# Designing a nanobody against a DivIVA domain-containing protein

The target is a DivIVA domain-containing protein from Candidatus Moranbacteria bacterium, or possibly one domain of it. DivIVA-family proteins are best known from Gram-positive bacteria, where they help organize cell poles and division sites. The binder is a nanobody, a single antibody domain that makes contact mainly through three loops, CDR1, CDR2 and CDR3. Both structures and outcomes here are computed from models of the two proteins together; none is measured.

Target sequence: MMTYDIDPNRSFEQNIFFEVKRRAHEQGVTDLNEYLDLVTEVIAEKLDDGVLTKHDDLTQLRSDLEHRFSELGDVTDEY

Starting nanobody: EVQLVESGGGVVQPGGSLRLSCVASRIRYGLVLVAWYRQTPGNQRDWLATITSRSRREYADSVKGRFTVSRDNAKNTVYLQMNSLRPEDTALYYCRDELYGYWGQGTLVTVSS

Folding the sequences together gives this model.
């Protein structure tokens, strides 16, 4: 069955946010600048791996992730 | 905030070479994804080349084999080596931080006999 209307930026955003949140927890990050550094670091890794490319909407992706800083302290599902 | 400044433009004869530089300042995070573009009057900016933080490179077909993008992380600088220049390479050349959308001011390259 084919999946319809999947937003690729949403998929990358969720994966990156999950990774950033995990690293922030492990490192005790609560500062905005440290959070922004983690976002940038994970995006850079995905670009180096070829998972993200210049054809993705990188500015929007980065902006969306930056706006999620407040969610670091949220109670979320854990696995 | 990152600032980008291009340099190295000038006048060169057909078949000649130039090396452009894009120097970043006020970097907190390092340059993650930088691209080179060029623009002629009345046209959109054309993408030329892209380089990632670990130097994964891509090129537009129009410049592949003639242009090389590279970086020197110690200097926060990305380069565009342009060889076998042609009159149609005459343009204003820009670098751009593709993650944040910041543009440099541009450097003019003129290829003229």
């Amino acid at each position: 069955m084919m999946t319809y209307d999947i937003d690729p930026n949403r998929s990358f955003e969720q994966n990156i946010f999950f990774e950033v949140k995990r690293r922030a927890h492990e490192q005790g990050v609560t500062d905005l600048n440290e959070y922004l550094d983690l976002v940038t670091e994970v995006i850079a890794e995905k670009l180096d791996d070829g998972v993200l490319t210049k054809h993705d909407d990188l500015t929007q992706l980065r902006s969306d992730l930056e706006h999620r800083f407040s969610e670091l302290g949220d109670v979320t599902d854990e696995y | 905030e990152v600032q980008l400044v291009e340099s190295g433009g000038g006048v060169v004869q057909p078949g000649g070479s130039l090396r452009l530089s894009c120097v970043a300042s006020r970097i907190r995070y390092g340059l993650v994804l930088v691209a080179w573009y060029r623009q002629t009057p009345g046209n959109q900016r054309d993408w030329l080349a892209t380089i990632t933080s670990r130097s994964r490179r891509e090129y537009a077909d129009s410049v592949k084999g003639r242009f090389t993008v590279s970086r020197d992380n110690a200097k926060n600088t990305v380069y565009l080596q342009m060889n076998s220049l042609r009159p149609e390479d005459t343009a204003l050349y820009y670098c751009r931080d593709e993650l944040y959308g910041y543009w440099g001011q541009g450097t003019l390259v003129t290829v003229s006999s």

Numbering simply runs along each chain, without an antibody numbering scheme.

The target site is mostly helical, running from Asn33 to Asp48 and picking up again at Leu58 and Arg62, with a loop around Gly50 to Lys54 between. It mixes three characters: acidic residues (Asp37, Glu41, Glu45, Asp48), greasy ones (Val39, Ile43, Ala44, Leu47, Leu52, Leu58) and two basic ones (Lys54, Arg62).

In the starting model, the binder's CDR1 lies along the helix: Arg28 pairs with target Asp37, Tyr29 rests against Asp37 and Thr40, Val32 meets Ala44, and Leu33 sits against Leu47 and Lys54. In CDR2, Thr52, Ser53 and Arg54 gather around Asp48. In CDR3, Leu99 and Tyr100 reach Arg62, and Leu99 also touches Ile43.

Each round below applies its edits to the incumbent, the best design so far.

## Round 1: Arg28Lys + Leu33Phe + Ser53Arg

Two CDR1 edits and one in CDR2 are together predicted to boost binding, and all three carry forward. Lys28 keeps the salt bridge to target Asp37. Phe33 still covers Leu47 and Lys54 and adds Thr53 and Leu58. At position 53, a serine hydrogen-bonded to Asp48 becomes an arginine with salt bridges to both Glu41 and Asp48. A likely reason is that positive charge suits this acidic patch, though the round can't separate that from the larger ring at 33.

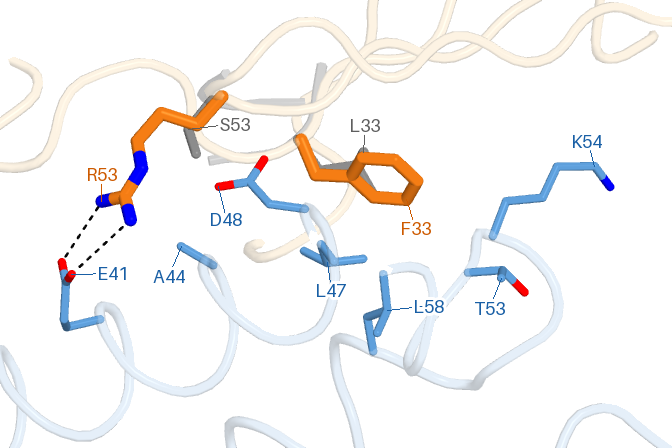
Leu33Phe and Ser53Arg on the binder, old side chains in gray and new ones in orange, near target residues Glu41, Asp48, Leu47 and Leu58 in blue. Only one of the repeated predictions is pictured each time, with dashes for its possible hydrogen bonds; only those that persist from model to model count as bonds in the text.

## Round 2: Phe33Ala + Arg54Tyr

This pair, in CDR1 and CDR2, comes out behind in the prediction, so the incumbent stays. Phe33 had covered target Leu47, Thr53, Lys54 and Leu58; Ala33 only grazes the two leucines. Position 54 looks much the same either way, since its hydrogen bond to Asp48 comes from the backbone and Tyr54 still rests against that residue. The small alanine probably leaves greasy surface uncovered, and new contacts from the binder's Glu58 to Lys54 don't make up the difference.

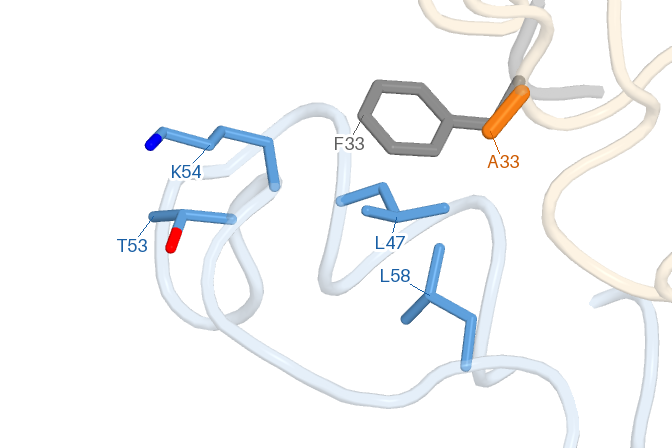
Phe33Ala on the binder, beside target residues Leu47, Thr53, Lys54 and Leu58.

## Round 3: Tyr29Asn + Leu99Trp

One CDR1 edit and one CDR3 edit are predicted to boost binding, and both join the incumbent. Asn29 keeps the hydrogen bond to target Asp37 and the contact with Thr40 that Tyr29 had. Leu99 had touched Ile43 and Arg62; Trp99 holds both, spreads onto Val39 and Leu58, and gains a hydrogen bond to Thr40. The backbone hydrogen bond to Arg62 is there before and after. Tryptophan's size plausibly helps it cover this greasy patch, but the two edits are not tested apart.

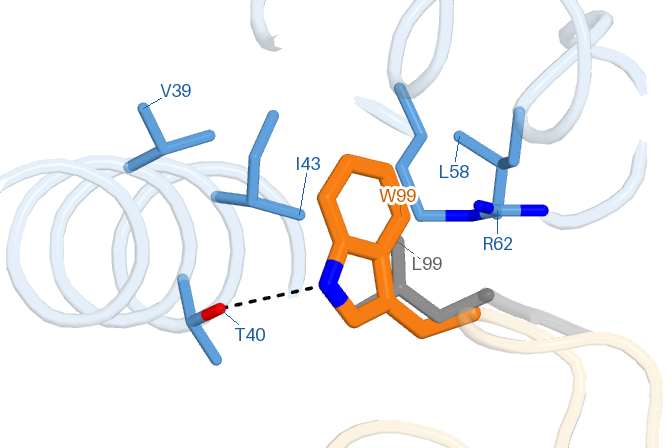
Leu99Trp on the binder, among target residues Val39, Thr40, Ile43, Leu58 and Arg62.

## Round 4: Asn29Ser + Arg56Ser

Serine at both positions, one in CDR1 and one in CDR2, is predicted to diminish binding sharply; the incumbent stays. Asn29 loses its hydrogen bond to target Asp37, and Ser29 merely brushes Asp37 and Thr40. Arg56 had used its side chain to hydrogen-bond the backbone of Leu47 and Leu52 while lying against Gly50, whereas Ser56 just skims Asp48. Serine is probably too short to make these contacts, and which loss matters more is unknown.

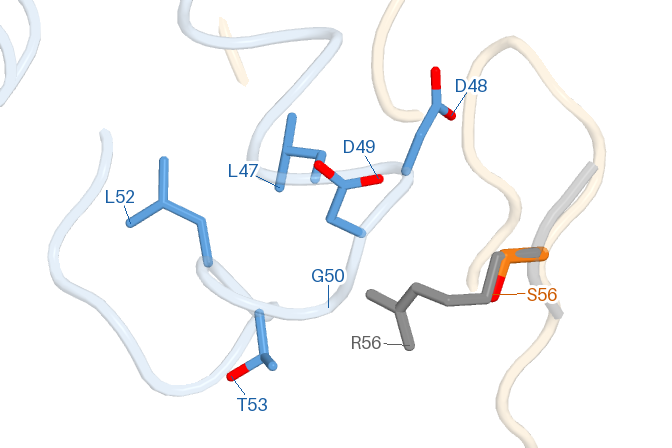
Arg56Ser on the binder, near target residues Leu47, Asp48, Gly50 and Leu52.

## Round 5: Glu98Val + Tyr100Glu

These neighboring CDR3 edits land far behind the incumbent in the prediction and are dropped. Position 98 only grazes target Leu58, as glutamate or as valine. Tyr100 had hydrogen-bonded Thr40 and rested against Arg62. Glu100 gives up the Thr40 bond but gains a salt bridge and a backbone hydrogen bond to Arg62. On paper that looks like a fair trade, so the contacts don't explain the size of the predicted drop.

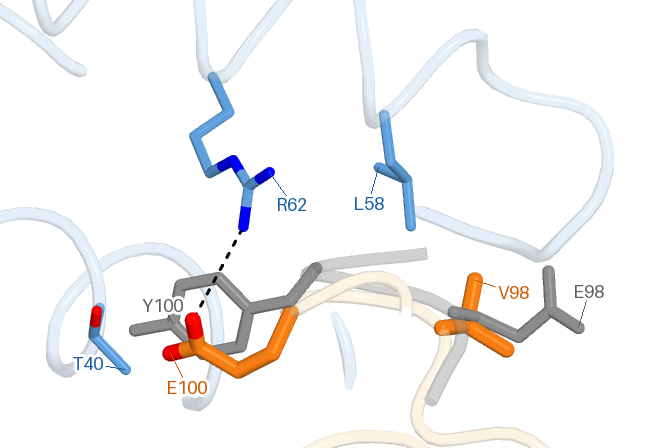
Glu98Val and Tyr100Glu on the binder, near target residues Thr40, Leu58 and Arg62.

## Round 6: Asn29Leu + Glu58Asp + Trp99Tyr

With one edit in each CDR, this variant is predicted to bind far more weakly, and the incumbent holds. The model doesn't settle on a trustworthy placement, so its new contacts can't be read. What is at stake is clearer: Asn29's hydrogen bond to target Asp37, and Trp99's broad contact with Val39, Ile43, Leu58 and Arg62. Glu58 only grazes Lys54. Leucine can't offer Asp37 a side-chain hydrogen bond, which may contribute.

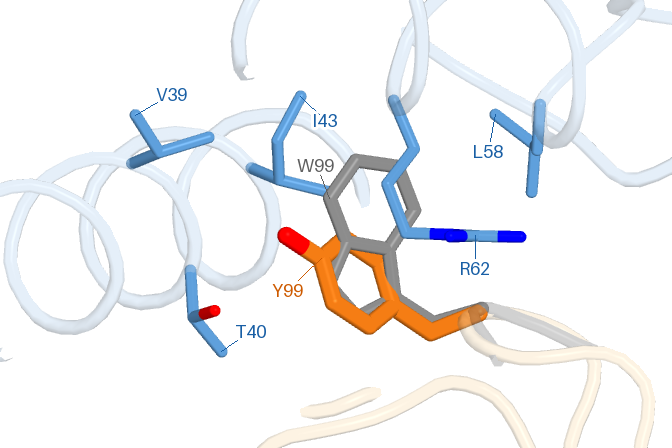
Trp99Tyr on the binder, laid onto the earlier design's pose beside target residues Val39, Thr40, Ile43, Leu58 and Arg62.

## Round 7: Arg53Leu + Arg56Asn

Replacing two CDR2 arginines brings a large predicted loss, so neither edit is kept. In the incumbent, Arg53 forms a salt bridge with target Glu41, and Arg56 hydrogen-bonds the backbone of Leu47 and Leu52. The variant's placement is too uncertain to show what replaces them. Removing two positive charges beside an acidic surface is a reasonable suspect, without saying which arginine counts for more.

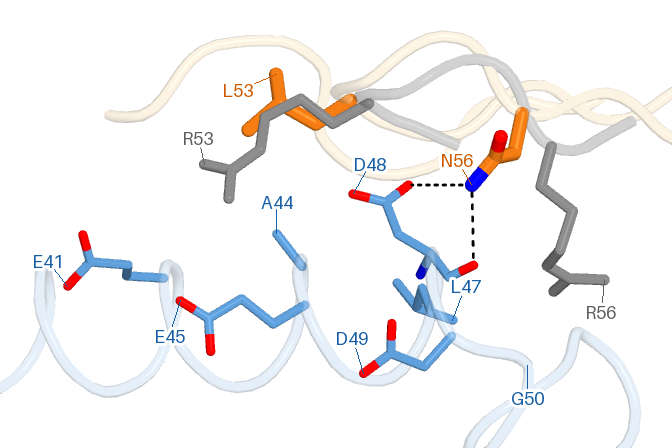
Arg53Leu and Arg56Asn on the binder, near target residues Glu41, Leu47, Asp48 and Gly50.

## Round 8: Lys28Ile + Trp99Leu

This CDR1 and CDR3 pair comes out behind in the prediction, and the incumbent is unchanged. In this comparison Lys28 only grazes target Asn33, and Ile28 has no lasting contact at all. Leu99 keeps Ile43, Arg62 and the backbone hydrogen bond to Arg62, but gives up Val39, Leu58 and the hydrogen bond to Thr40. The smaller, nonpolar leucine likely covers less here, though losing the lysine's charge could also play a part.

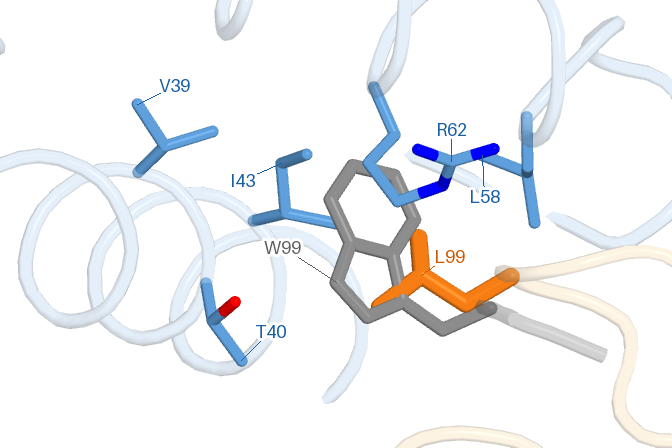
Trp99Leu on the binder, among target residues Val39, Thr40, Ile43, Leu58 and Arg62.

## Round 9: Asn29Tyr + Arg53Gln + Arg56Tyr

Tyrosine returns to position 29 in CDR1 while both CDR2 arginines go, and predicted binding falls far below the incumbent's. The design stays as it was. No reliable placement emerges, so the new contacts are unknown. Tyr29 had reached target Asp37 in an earlier incumbent, so it is not an obvious culprit. Glutamine and tyrosine carry no positive charge to pair with Glu41, which may be part of the story.

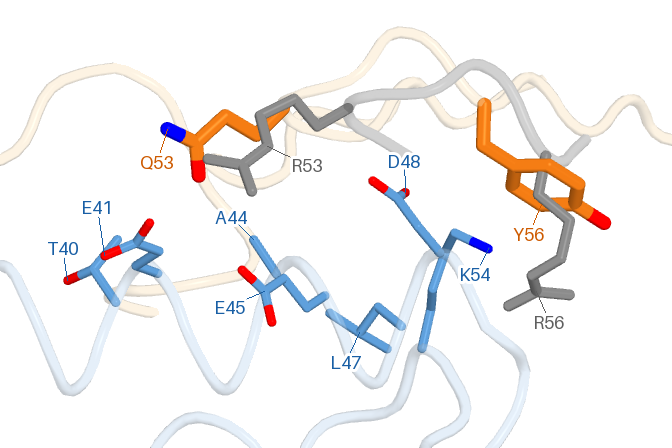
Arg53Gln and Arg56Tyr on the binder, near target residues Glu41, Leu47, Asp48 and Lys54.

## Round 10: Leu31Met + Val32Ile

These adjacent CDR1 edits come out ahead in the prediction and become part of the incumbent. Position 31 has no lasting contact with the target, as leucine or as methionine. Val32 had touched only target Ala44; Ile32 reaches Thr40, Ile43, Ala44 and Leu47. Isoleucine is slightly larger and just as greasy, so fuller cover of this helical face is the likelier reason, although Met31 can't be ruled out as a contributor.

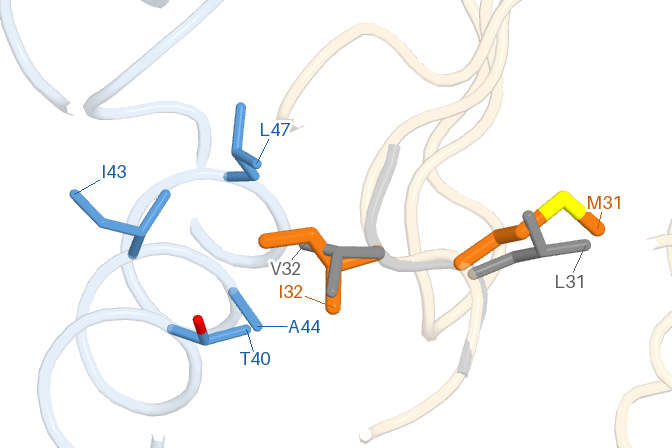
Leu31Met and Val32Ile on the binder, near target residues Thr40, Ile43, Ala44 and Leu47.

## Round 11: Arg53His + Glu58Ser + Glu98Ser

Two CDR2 edits and one in CDR3 are predicted to weaken binding by a wide margin, leaving the incumbent in place. Arg53 had formed salt bridges with target Glu41 and Asp48, while Glu58 and Glu98 made only glancing contact. The model gives no dependable placement for the variant. Histidine is mostly uncharged at neutral pH, so a weaker pull on the acidic pair is one plausible cause.

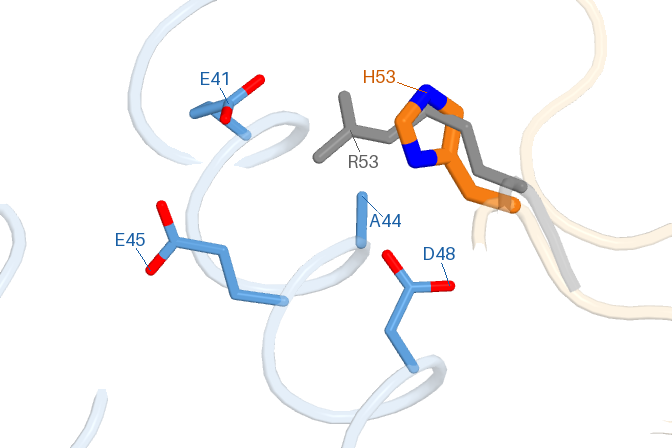
Arg53His on the binder, laid onto the earlier design's pose near target residues Glu41, Ala44, Glu45 and Asp48.

## Round 12: Phe33Glu + Tyr100Thr

Changing a CDR1 and a CDR3 aromatic together puts the design far behind in the prediction, and both edits are discarded. Glu33 still touches target Leu47 but loses Thr53, Lys54 and Leu58. Thr100 loses the hydrogen bond to Thr40 and just grazes Arg62. A charged side chain is a poor match for the leucines under position 33; how much the change at 100 adds is unresolved.

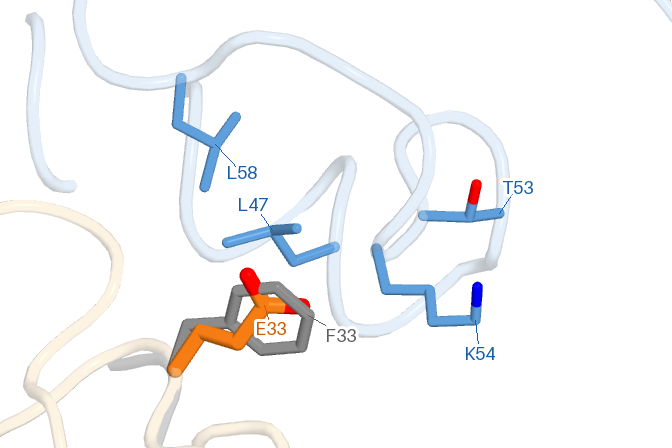
Phe33Glu on the binder, beside target residues Leu47, Thr53, Lys54 and Leu58.

## Round 13: Ile32Val + Phe33Leu + Trp99Leu

Three greasy side chains shrink, two in CDR1 and one in CDR3, and a steep drop in binding is predicted. The incumbent stays. Val32 falls back to target Ala44 alone, Leu33 loses Thr53 and Leu58, and Leu99 loses Val39, Leu58 and the hydrogen bond to Thr40. In CDR2, Arg53 also loses its salt bridge to Asp48. Reduced greasy cover fits the result, but the three edits share the blame.

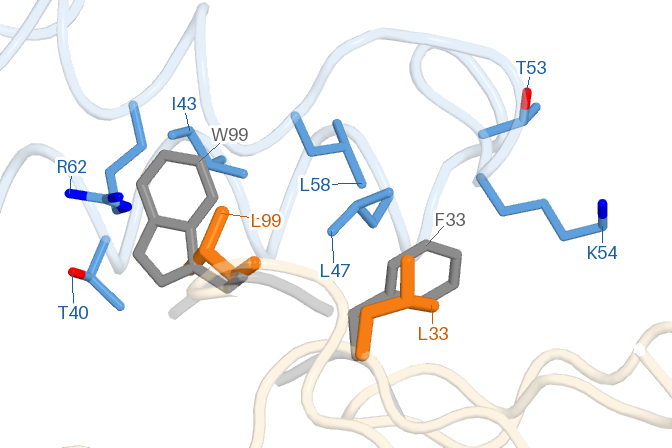
Phe33Leu and Trp99Leu on the binder, near target residues Ile43, Leu47, Lys54, Leu58 and Arg62.

## Round 14: Trp99Leu + Tyr100Trp

Here the CDR3 tryptophan in effect moves one position along, and the variant is predicted to bind much less well than the incumbent, which remains. Leu99 again gives up target Val39, Leu58 and the Thr40 hydrogen bond. Trp100 still rests against Arg62 but lacks Tyr100's hydrogen bond to Thr40. Ile32 also loses Ile43 and Leu47. A large ring at 100 apparently doesn't substitute for one at 99.

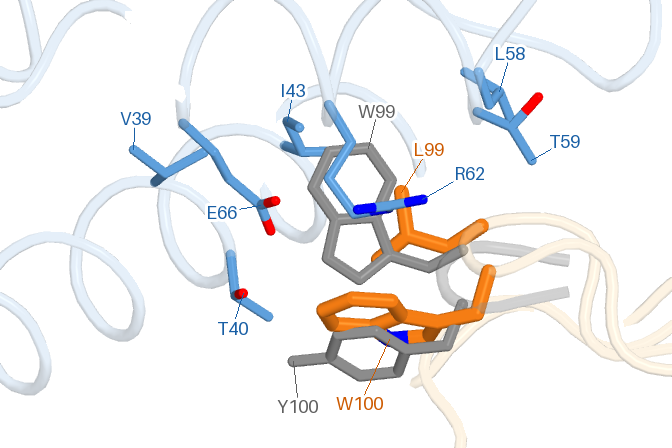
Trp99Leu and Tyr100Trp on the binder, near target residues Val39, Thr40, Ile43, Leu58 and Arg62.

## Round 15: Arg56Asn + Trp99Gly

A CDR2 edit and a CDR3 edit produce a large predicted loss, and the incumbent is kept. Arg56 had held the backbone of target Leu47 and Leu52, and Trp99 had covered Val39, Ile43, Leu58 and Arg62. The variant's pose is too unsure to interpret. Glycine has no side chain with which to cover that patch, a likely handicap, but the asparagine's share is unknown.

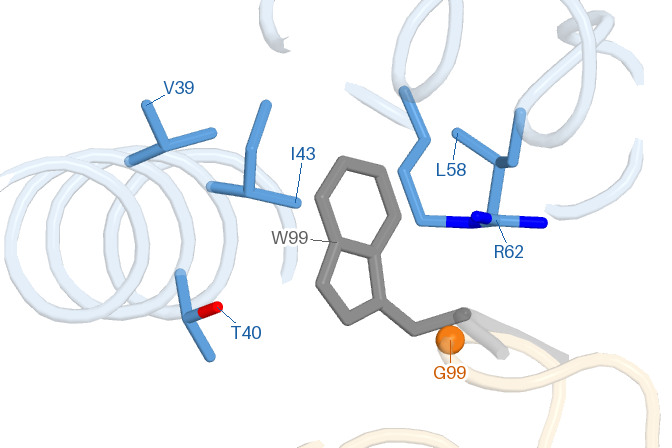
Trp99Gly on the binder, laid onto the earlier design's pose beside target residues Val39, Thr40, Ile43, Leu58 and Arg62.

## Round 16: Phe33Gln + Trp99Ile

Swapping one aromatic in CDR1 and one in CDR3 leaves the design far behind in the prediction, so the incumbent stands. Gln33 keeps only target Leu47. Ile99 skims several residues, including Ile43, Leu58 and Arg62, without firm contact, and the hydrogen bonds to Thr40 and Arg62 disappear. Ile32 loses Ile43 and Leu47 as well. Both replacements are smaller than the rings they replace, which probably matters, jointly at least.

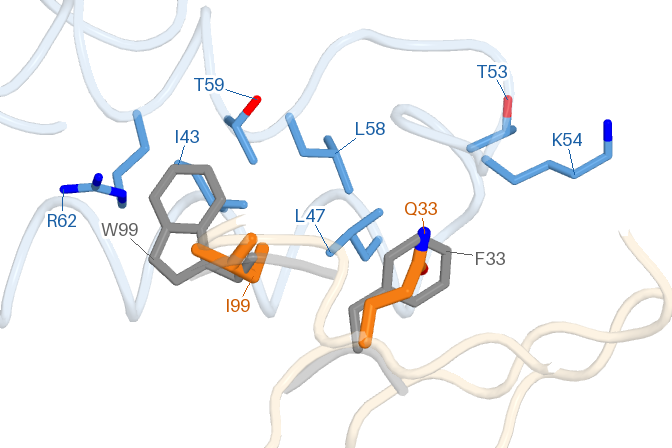
Phe33Gln and Trp99Ile on the binder, near target residues Ile43, Leu47, Lys54, Leu58 and Arg62.

## Round 17: Thr52Pro + Arg56Asn

Both edits sit in CDR2, and together they are predicted to diminish binding; neither is adopted. Pro52 still touches target Leu47 but loses Thr52's hydrogen bond to Asp48. Asn56 hydrogen-bonds the backbone of Asp48, in place of Arg56's bonds to the backbone of Leu47 and Leu52. Proline's side chain can't hydrogen-bond, and asparagine is shorter than arginine, so either change could be costly.

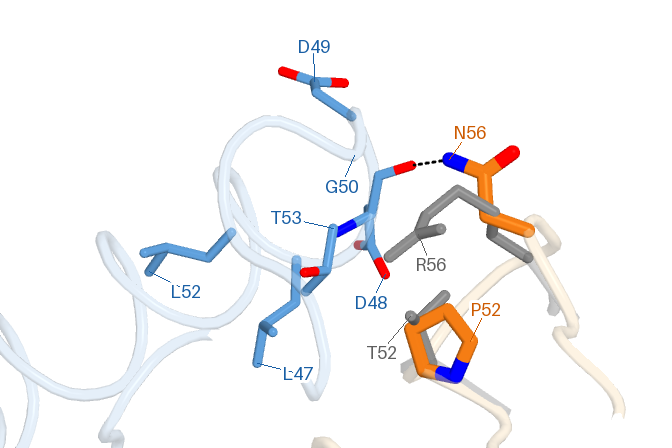
Thr52Pro and Arg56Asn on the binder, near target residues Leu47, Asp48, Gly50 and Leu52.

## Round 18: Thr52Asp + Arg56Asn + Glu58Leu

With three CDR2 edits, predicted binding drops far below the incumbent's, and the design is left alone. Thr52 had hydrogen-bonded target Asp48 and touched Leu47; Arg56 had held the nearby backbone; Glu58 only grazed Thr53 and Lys54. The variant has no dependable placement. Asp52 would bring negative charge toward Asp48, so repulsion is a fair guess, though not an isolated one.

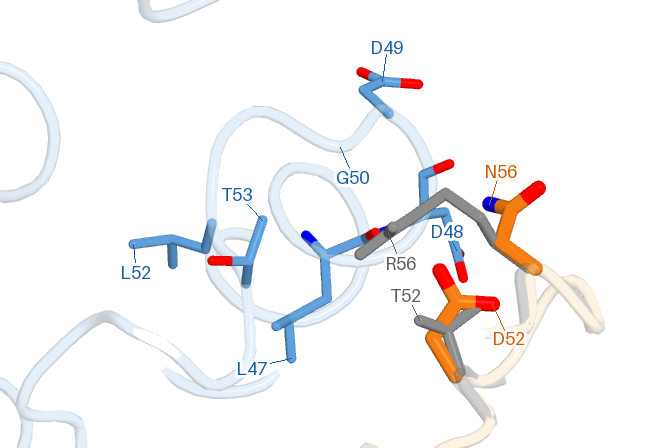
Thr52Asp and Arg56Asn on the binder, laid onto the earlier design's pose near target residues Leu47, Asp48, Gly50 and Leu52.

## The best design

The overall best is the design from round 10, carrying Arg28Lys, Tyr29Asn, Leu31Met, Val32Ile, Leu33Phe, Ser53Arg and Leu99Trp. It is predicted to bind far better than the starting nanobody, and its modelled interface is a confident one.

Final nanobody: EVQLVESGGGVVQPGGSLRLSCVASRIKNGMIFVAWYRQTPGNQRDWLATITRRSRREYADSVKGRFTVSRDNAKNTVYLQMNSLRPEDTALYYCRDEWYGYWGQGTLVTVSS

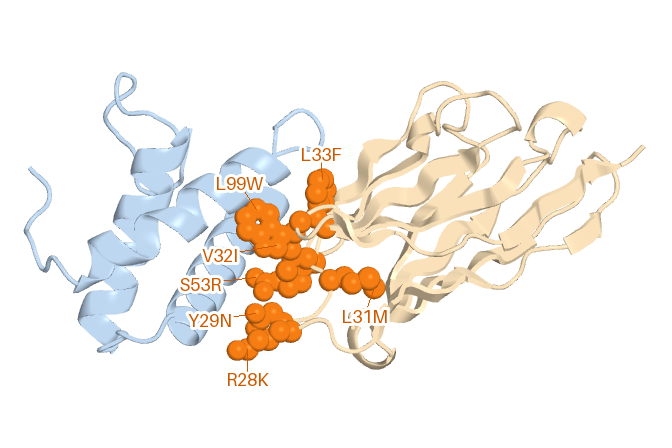
The whole final complex, with the target in pale blue, the binder in pale orange, and the side chains that differ from the start as orange spheres.

## What this target wants from a binder

The predictions favor a binder that covers the target's greasy helical face and answers its acidic residues with positive charge. Nearly every lesson comes from edits made in combination, so each is a tendency rather than a proven rule.

For the greasy face, positions 32, 33 and 99 carry much of the contact. Position 32 favors isoleucine over valine. Position 33 favors phenylalanine; alanine, leucine, glutamine and glutamate all appear in weaker predicted designs. Position 99 favors tryptophan, which spans Val39 to Arg62 and bonds to Thr40. Leucine, isoleucine, tyrosine and glycine there all accompany losses. Tyrosine is the better-supported choice at 100, where glutamate, threonine and tryptophan fare poorly in company with other edits.

For the acidic side, arginine at 53 faces Glu41 and Asp48, and leucine, glutamine and histidine there all coincide with large predicted losses. Lysine at 28 can pair with Asp37, though that contact varies between models. Arginine at 56 plays a different role, reaching the target's backbone near the loop; serine, asparagine and tyrosine have not matched it. Asparagine at 29 and threonine at 52 add hydrogen bonds to Asp37 and Asp48.

What to avoid, then, is shrinking the side chains at 33 and 99, stripping the arginines from CDR2, or placing negative charge at 52 beside Asp48. Round 5 adds a caution: a new salt bridge to Arg62 did not rescue that design in the prediction, so a gained contact is no guarantee of a better binder.